Designing a minibinder against a HigA antidote protein

The target is an addiction module antidote protein of the HigA family, from Acidobacteriota, and the sequence used may be one domain of it. The site spans its N-terminal loop and neighbouring helices, a surface mixing charged and hydrophobic side chains.

Target sequence: MVMQEGNIQRRVRPTHPGAVLRHMLEELTTDERDQFATLTPKELAKRLGVPARAINELIHERRAMTADMAIRLSRVFKTTPDIWMNLQKAVDLWDAAQANKNQYAKLRPIAA

The starting binder has 76 residues, with three helices and three strands: MELTEEERKLLKKIAKAGELLSVVRNSKKRREILKKAFKKIGIEPEKDVHFAKPNGSWLVVELTEEGMEKVLKAVQ

The two are predicted to dock like this:
Amino acid sequence: MVMQEGNIQRRVRPTHPGAVLRHMLEELTTDERDQFATLTPKELAKRLGVPARAINELIHERRAMTADMAIRLSRVFKTTPDIWMNLQKAVDLWDAAQANKNQYAKLRPIAA
Amino acid sequence: MELTEEERKLLKKIAKAGELLSVVRNSKKRREILKKAFKKIGIEPEKDVHFAKPNGSWLVVELTEEGMEKVLKAVQ
Repeated sequence: MVMQEGNIQRRVRPTHPGAVLRHMLEELTTDERDQFATLTPKELAKRLGVPARAINELIHERRAMTADMAIRLSRVFKTTPDIWMNLQKAVDLWDAAQANKNQYAKLRPIAA
Repeated sequence: MELTEEERKLLKKIAKAGELLSVVRNSKKRREILKKAFKKIGIEPEKDVHFAKPNGSWLVVELTEEGMEKVLKAVQ
């Protein structure tokens, strides 16, 4: 039986928080209920008080989500900060498991 | 049962970019549409859905690979 705990048991890389942010920006741009607002990465960065590069790198998954950014995004997008950090945790665990699979397989539990 | 246009549109949003987790704006109407669409295409929560829950202004949906395959097939 395969243990499933977090995203380590997945067959594909978990969704990066930057992809979620990209989808939210796309949703706001195309949402008929919010057609008066177009929120570009540059404008989002201005609202967040961060450089535009930080947003561009995040939506292209070249930058990790930090607690600071998670809190800032939670205020602007009306989410909990936890959704952002949980997404990053899943990616980090998966990336580590893929990169170091053989090293981790050698580790044995205490008292088992 | 055939998908309504609203149901098909919502499933297409979930299917885009090939990501297992997607977000859409949260509303009572969208939650009802999603529930009906998933039922119509045979989504089995225990096998096909990791997570489908509101988070503030957003509805967060994460499917298994099997669940996403059902959605992709339904919107082809």

None of these binders has been made or tested; structures and outcomes alike are computed. Each candidate is compared with the parent sequence, the best design so far, and every edit is to the binder.

1. What does N55->H/E62->Y do to the second and third strands? The predicted loss is large. Binder N55 hydrogen-bonds to target T80 and rests against target T79 and I83, while binder E62 forms a salt bridge with target R10. With both replaced by rings, no reliable complex emerges, and the blame cannot be divided.

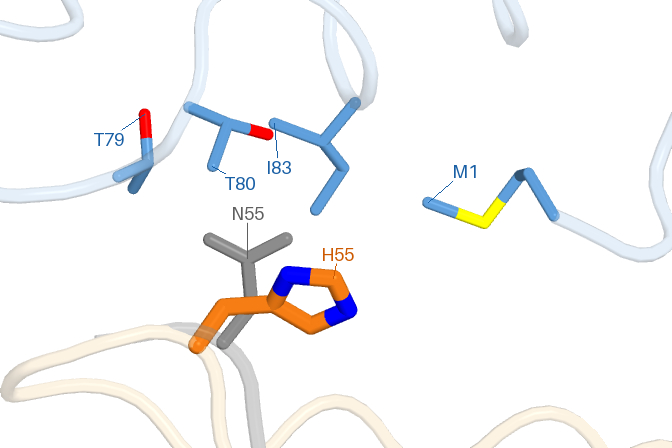
N55->H beside target T79, T80 and I83, with the old side chain gray, the new one orange and target residues blue. Here and below, any dashes link polar atoms that lie close in one sampled model; the text counts only contacts that most of the models share.

2. How does E19->G/N55->Q fare? Predicted affinity is lower. In the binder loop, glycine gives up E19's hydrogen bond to target T15 and its packing with target A19 and H23. The longer Q55 retains only the bond to target T80's backbone, and the binder shifts. Either edit could be responsible.

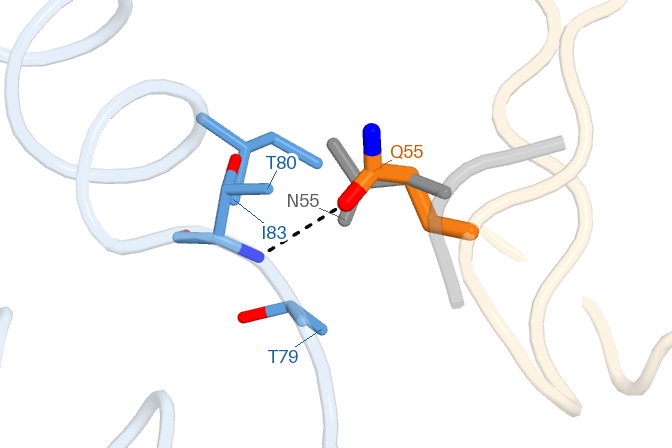
N55->Q near target T79, T80 and I83.

3. What follows from W58->L/E66->W? This candidate is predicted to bind much worse, with no dependable placement. Binder W58 lies among target M24, E27, L28 and F77 and hydrogen-bonds to F77's backbone, which a leucine side chain cannot do. Binder E66, in the third helix, also had a salt bridge to target R11, so both edits are suspects.

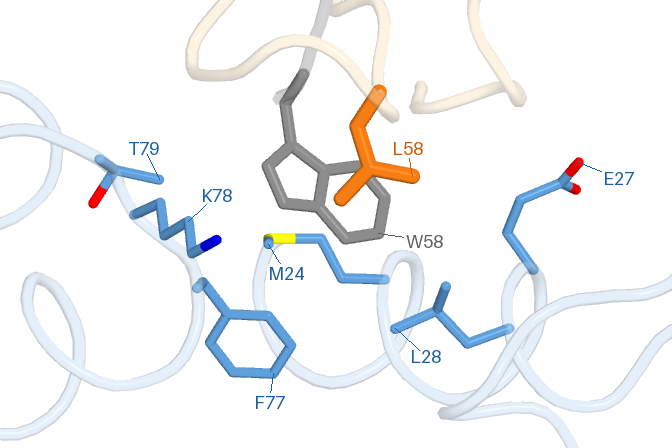
W58->L with target M24, E27, L28 and F77.

4. Does L21->V, in the first strand, matter? It is predicted to be beneficial, and joins the parent sequence. Leucine touched target T15; valine also reaches target V20 and L87 and adds a backbone hydrogen bond to T15. The shorter, strand-favoring side chain may let the backbone settle closer.

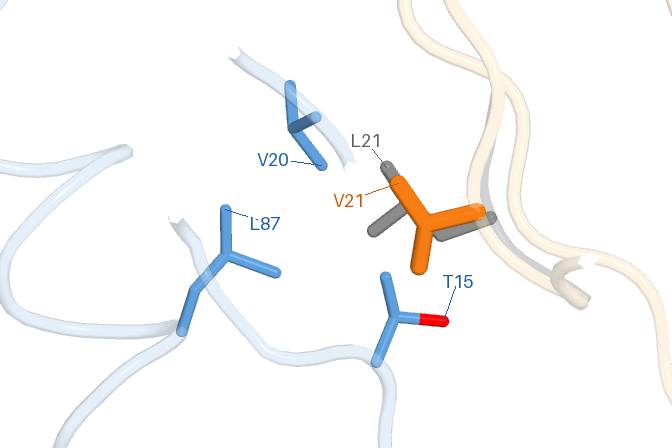
L21->V with target T15, V20 and L87.

5. What about A17->I/K47->R? Predicted affinity is far lower. In the first helix, isoleucine meets target H23 as alanine did, while binder loop position 47 makes no lasting contact either way. Yet the binder moves, breaking its N55 bonds to target T80 and its R25 bridge to target D31. Added bulk at 17 might cause this, but the edits are not separated.

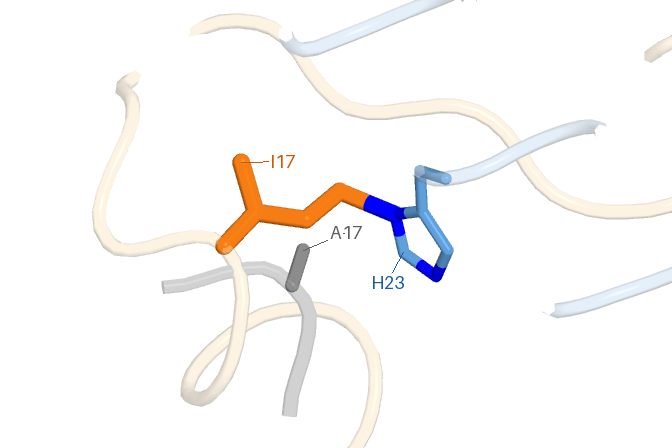
A17->I beside target H23.

6. Where does A17->H/N55->Y lead? To a predicted loss. Binder H17 hydrogen-bonds to target H23 and E26, and binder Y55 trades target T80 for a bond to target E5. The complex rearranges, and binder E19 leaves target T15. New hydrogen bonds need not repay those they displace.

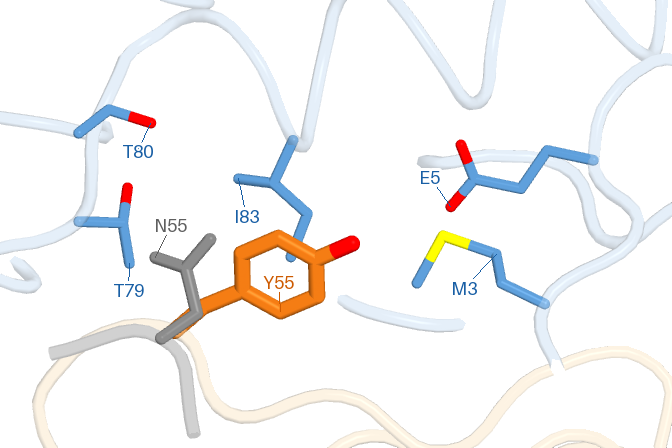
N55->Y with target E5, T80 and I83.

7. What comes of V49->I/A52->I, in a loop and the second strand? A predicted gain, and both edits are carried forward. Neither position had a lasting contact; now I49 grazes target I8, and I52 grazes target V2 and M3. The binder shifts, its E19 leaving target T15 for a salt bridge with target R22 and a hydrogen bond to target H23. This repositioning may matter more than the light new contacts.

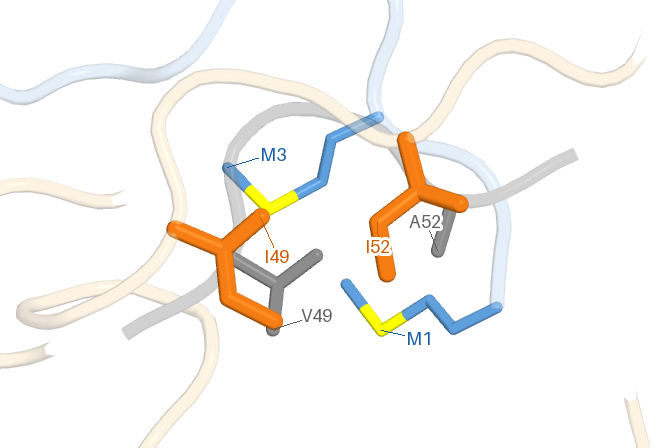
V49->I/A52->I near target M1 and M3.

8. How does K9->E/W58->Y compare? It is predicted to be deleterious. Reversing the charge in the first helix removes binder K9's bridge to target E32. Tyrosine still lies against target M24, E27 and L28 but loses F77, and binder N55 releases target T80. A smaller ring may fill this patch less well, though the charge change could also contribute.

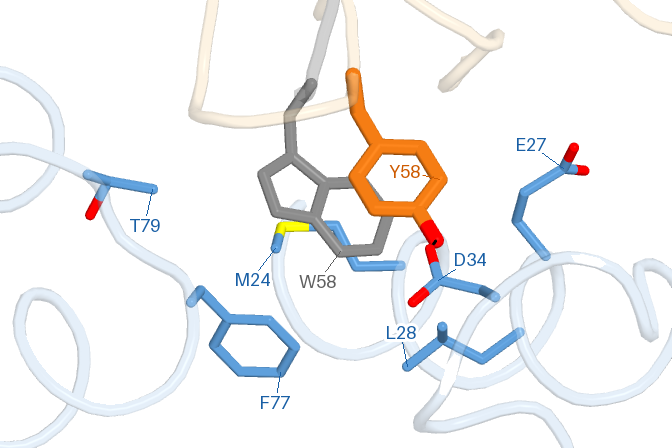
W58->Y with target M24, E27, L28 and F77.

9. What is the effect of E19->H alone? It is predicted to bind much worse. Histidine leans on target T15 and A19, abandoning glutamate's links to target R22 and H23. The acid's interactions apparently outweigh any repulsion from nearby target E61.

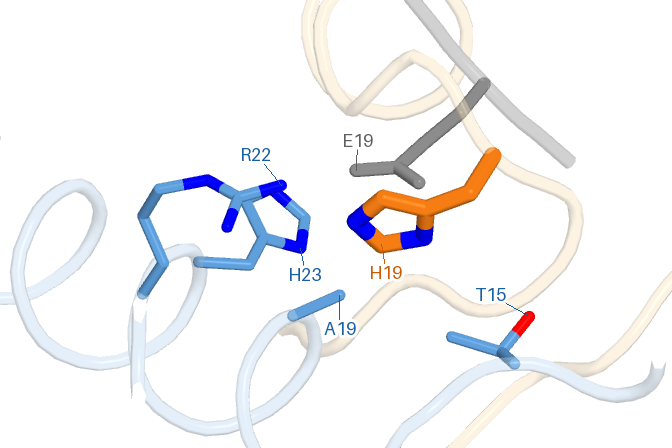
E19->H with target T15, A19, R22 and H23.

10. What happens with E62->K? A large predicted loss. In the parent sequence, glutamate bridges to target R10 and hydrogen-bonds to both the side chain and backbone of target T15. Lysine holds neither residue, and the binder shifts. A positive group seems ill suited to a spot lined with hydrogen-bond donors.

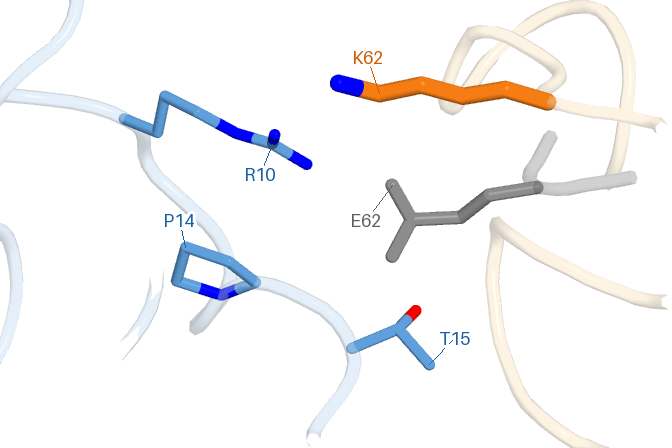
E62->K near target R10, P14 and T15.

11. Does I52->V make a difference? It is predicted to be neutral, so isoleucine stays. The faint contacts with target V2 and M3 disappear, suggesting that they contribute little by themselves.

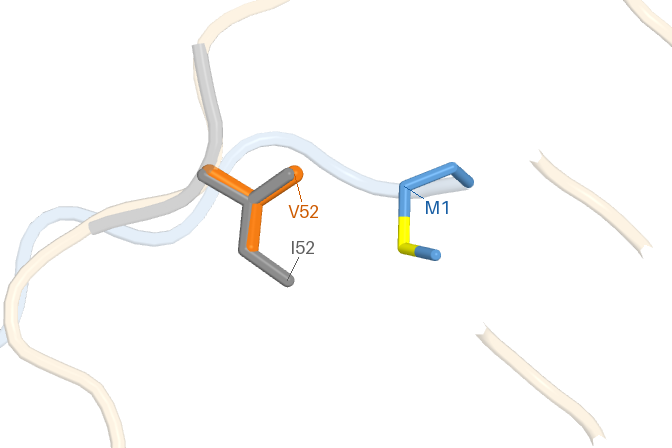
I52->V near target M1.

12. And F51->I, next door in the second strand? Predicted affinity falls sharply. Phenylalanine presses against target L87, whereas isoleucine only brushes target L87 and R10. Hydrophobicity alone seems insufficient; the ring's reach probably counts.

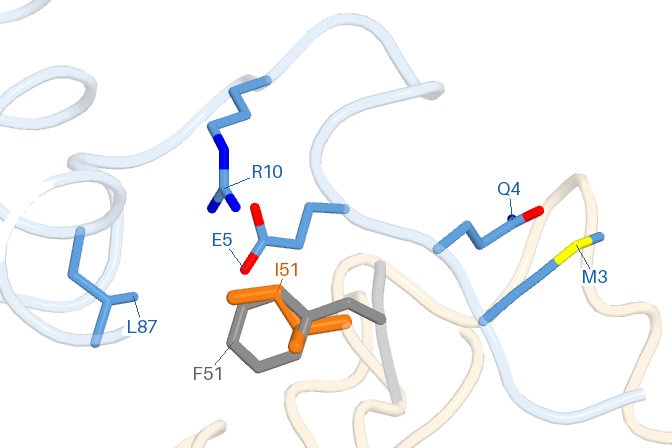
F51->I with target R10 and L87.

13. What does V60->T/E62->S do in the third strand? It is predicted to be strongly deleterious. Binder position 60 moves from target V20 to I83, and the short, uncharged serine loses target R10 and T15. Binder E19 also lets go of target R22 and H23. Losing E62 could be enough, although threonine's share is unknown.

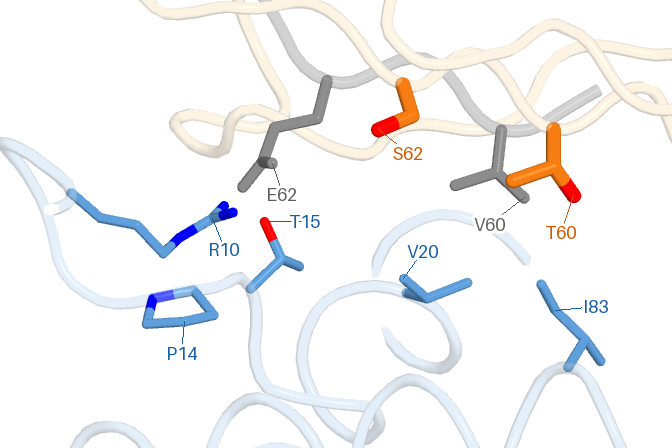
V60->T/E62->S with target R10, T15, V20 and I83.

14. How does E62->I turn out? This candidate is predicted to bind far worse. Isoleucine touches target T15 but offers no charge or side-chain hydrogen bond, and binder E66 loses target R11. Since tyrosine, lysine, serine and isoleucine all appear in poorer candidates, the carboxylate is probably what matters.

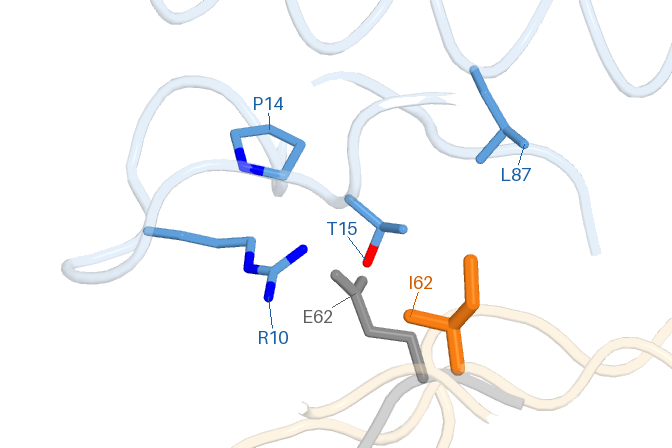
E62->I with target R10, P14 and T15.

15. What results from F51->K/K53->G? Predicted affinity is lower. These second-strand residues had contacted target L87 and I83, respectively; neither replacement keeps a partner, and the binder shifts. The contacts do not explain why this costs less than F51->I.

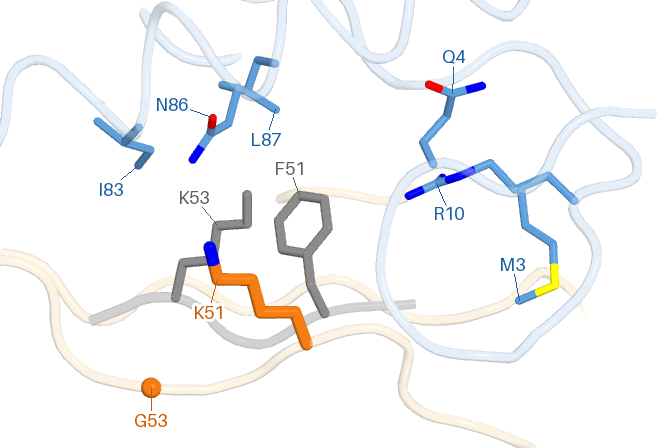
F51->K/K53->G with target I83 and L87.

16. What about I52->G? The predicted loss is large. Glycine, like valine, makes no lasting contact, but here the binder moves and its E19 loses target R22 and H23. Because valine is tolerated, a plausible reason is that a branched residue steadies the strand while glycine loosens it.

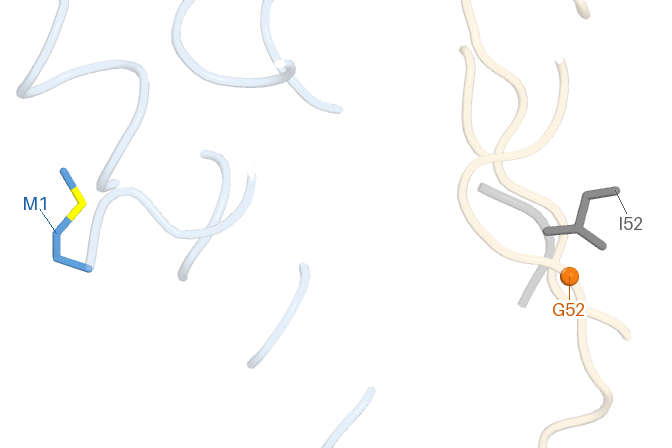
I52->G near target M1.

17. How does A17->S/H50->Y fare? It is predicted to bind better and becomes the parent sequence. Serine, like alanine, only skims target H23. In the second strand, tyrosine keeps histidine's contacts with target I8 and R10, adds V12, hydrogen-bonds to target R11's backbone and pairs its own backbone with target G6. Binder R31 and K35 also reach target M3 and M1. Tyrosine is the likelier contributor, though it is not tried alone.

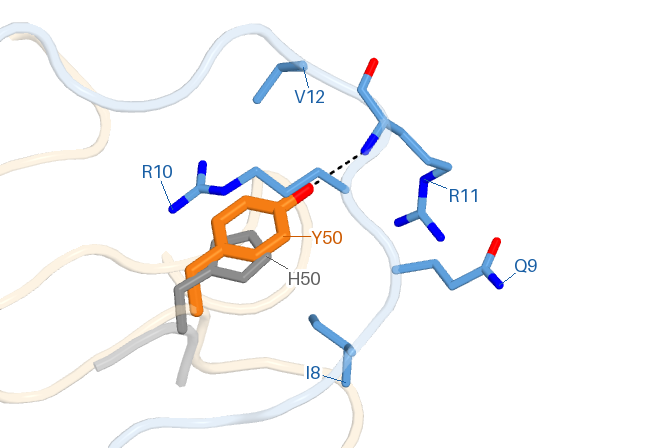
H50->Y with target I8, R10, R11 and V12.

18. What follows from V21->F/Y50->F? Predicted affinity is much lower. Binder F21 extends beyond target T15 to V20, I83 and L87, but the complex shifts. Binder F50, lacking the hydroxyl, keeps target I8 and R10 while losing G6, R11 and V12. Crowding at 21, the missing hydroxyl or both may be responsible.

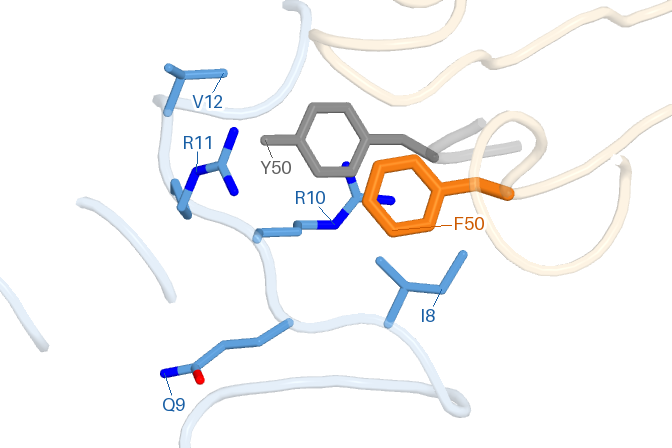
Y50->F with target I8, R10, R11 and V12.

The best design is candidate 17, which carries A17->S/L21->V/V49->I/H50->Y/A52->I. It is predicted to bind far better than the start, with a confidently modelled interface.

Final sequence: MELTEEERKLLKKIAKSGELVSVVRNSKKRREILKKAFKKIGIEPEKDIYFIKPNGSWLVVELTEEGMEKVLKAVQ

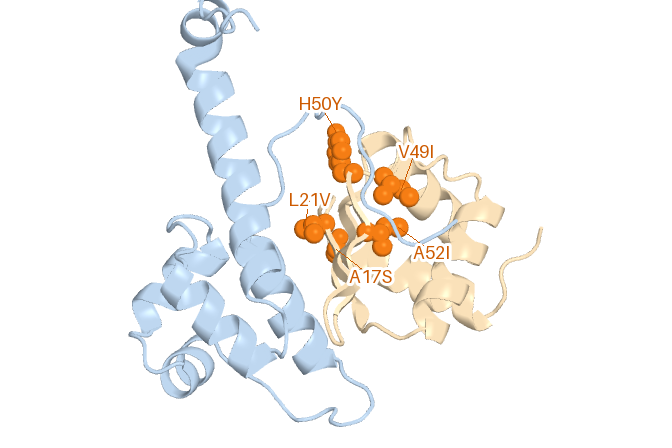
The final complex, with the target pale blue, the binder pale orange and side chains that differ from the start as orange spheres.

What does this target want from a binder? The predictions most clearly favor glutamate at binder position 62 for target R10 and T15, glutamate at 19 for target R22 and H23, and phenylalanine at 51 against target L87. They also favor compact valine at 21 beside target T15, and isoleucine or valine at 52, on the strand running along the target's N-terminal loop.

Paired edits give less certain support to tyrosine at binder position 50 for target I8, R10, R11 and V12, tryptophan at 58 for the patch around target M24 and F77, asparagine at 55 for target T80, and a small residue at 17. The predictions argue against removing either key glutamate, replacing the interface aromatics with smaller side chains, or putting glycine at 52, and they suggest caution with extra bulk at 17, 21 and 55.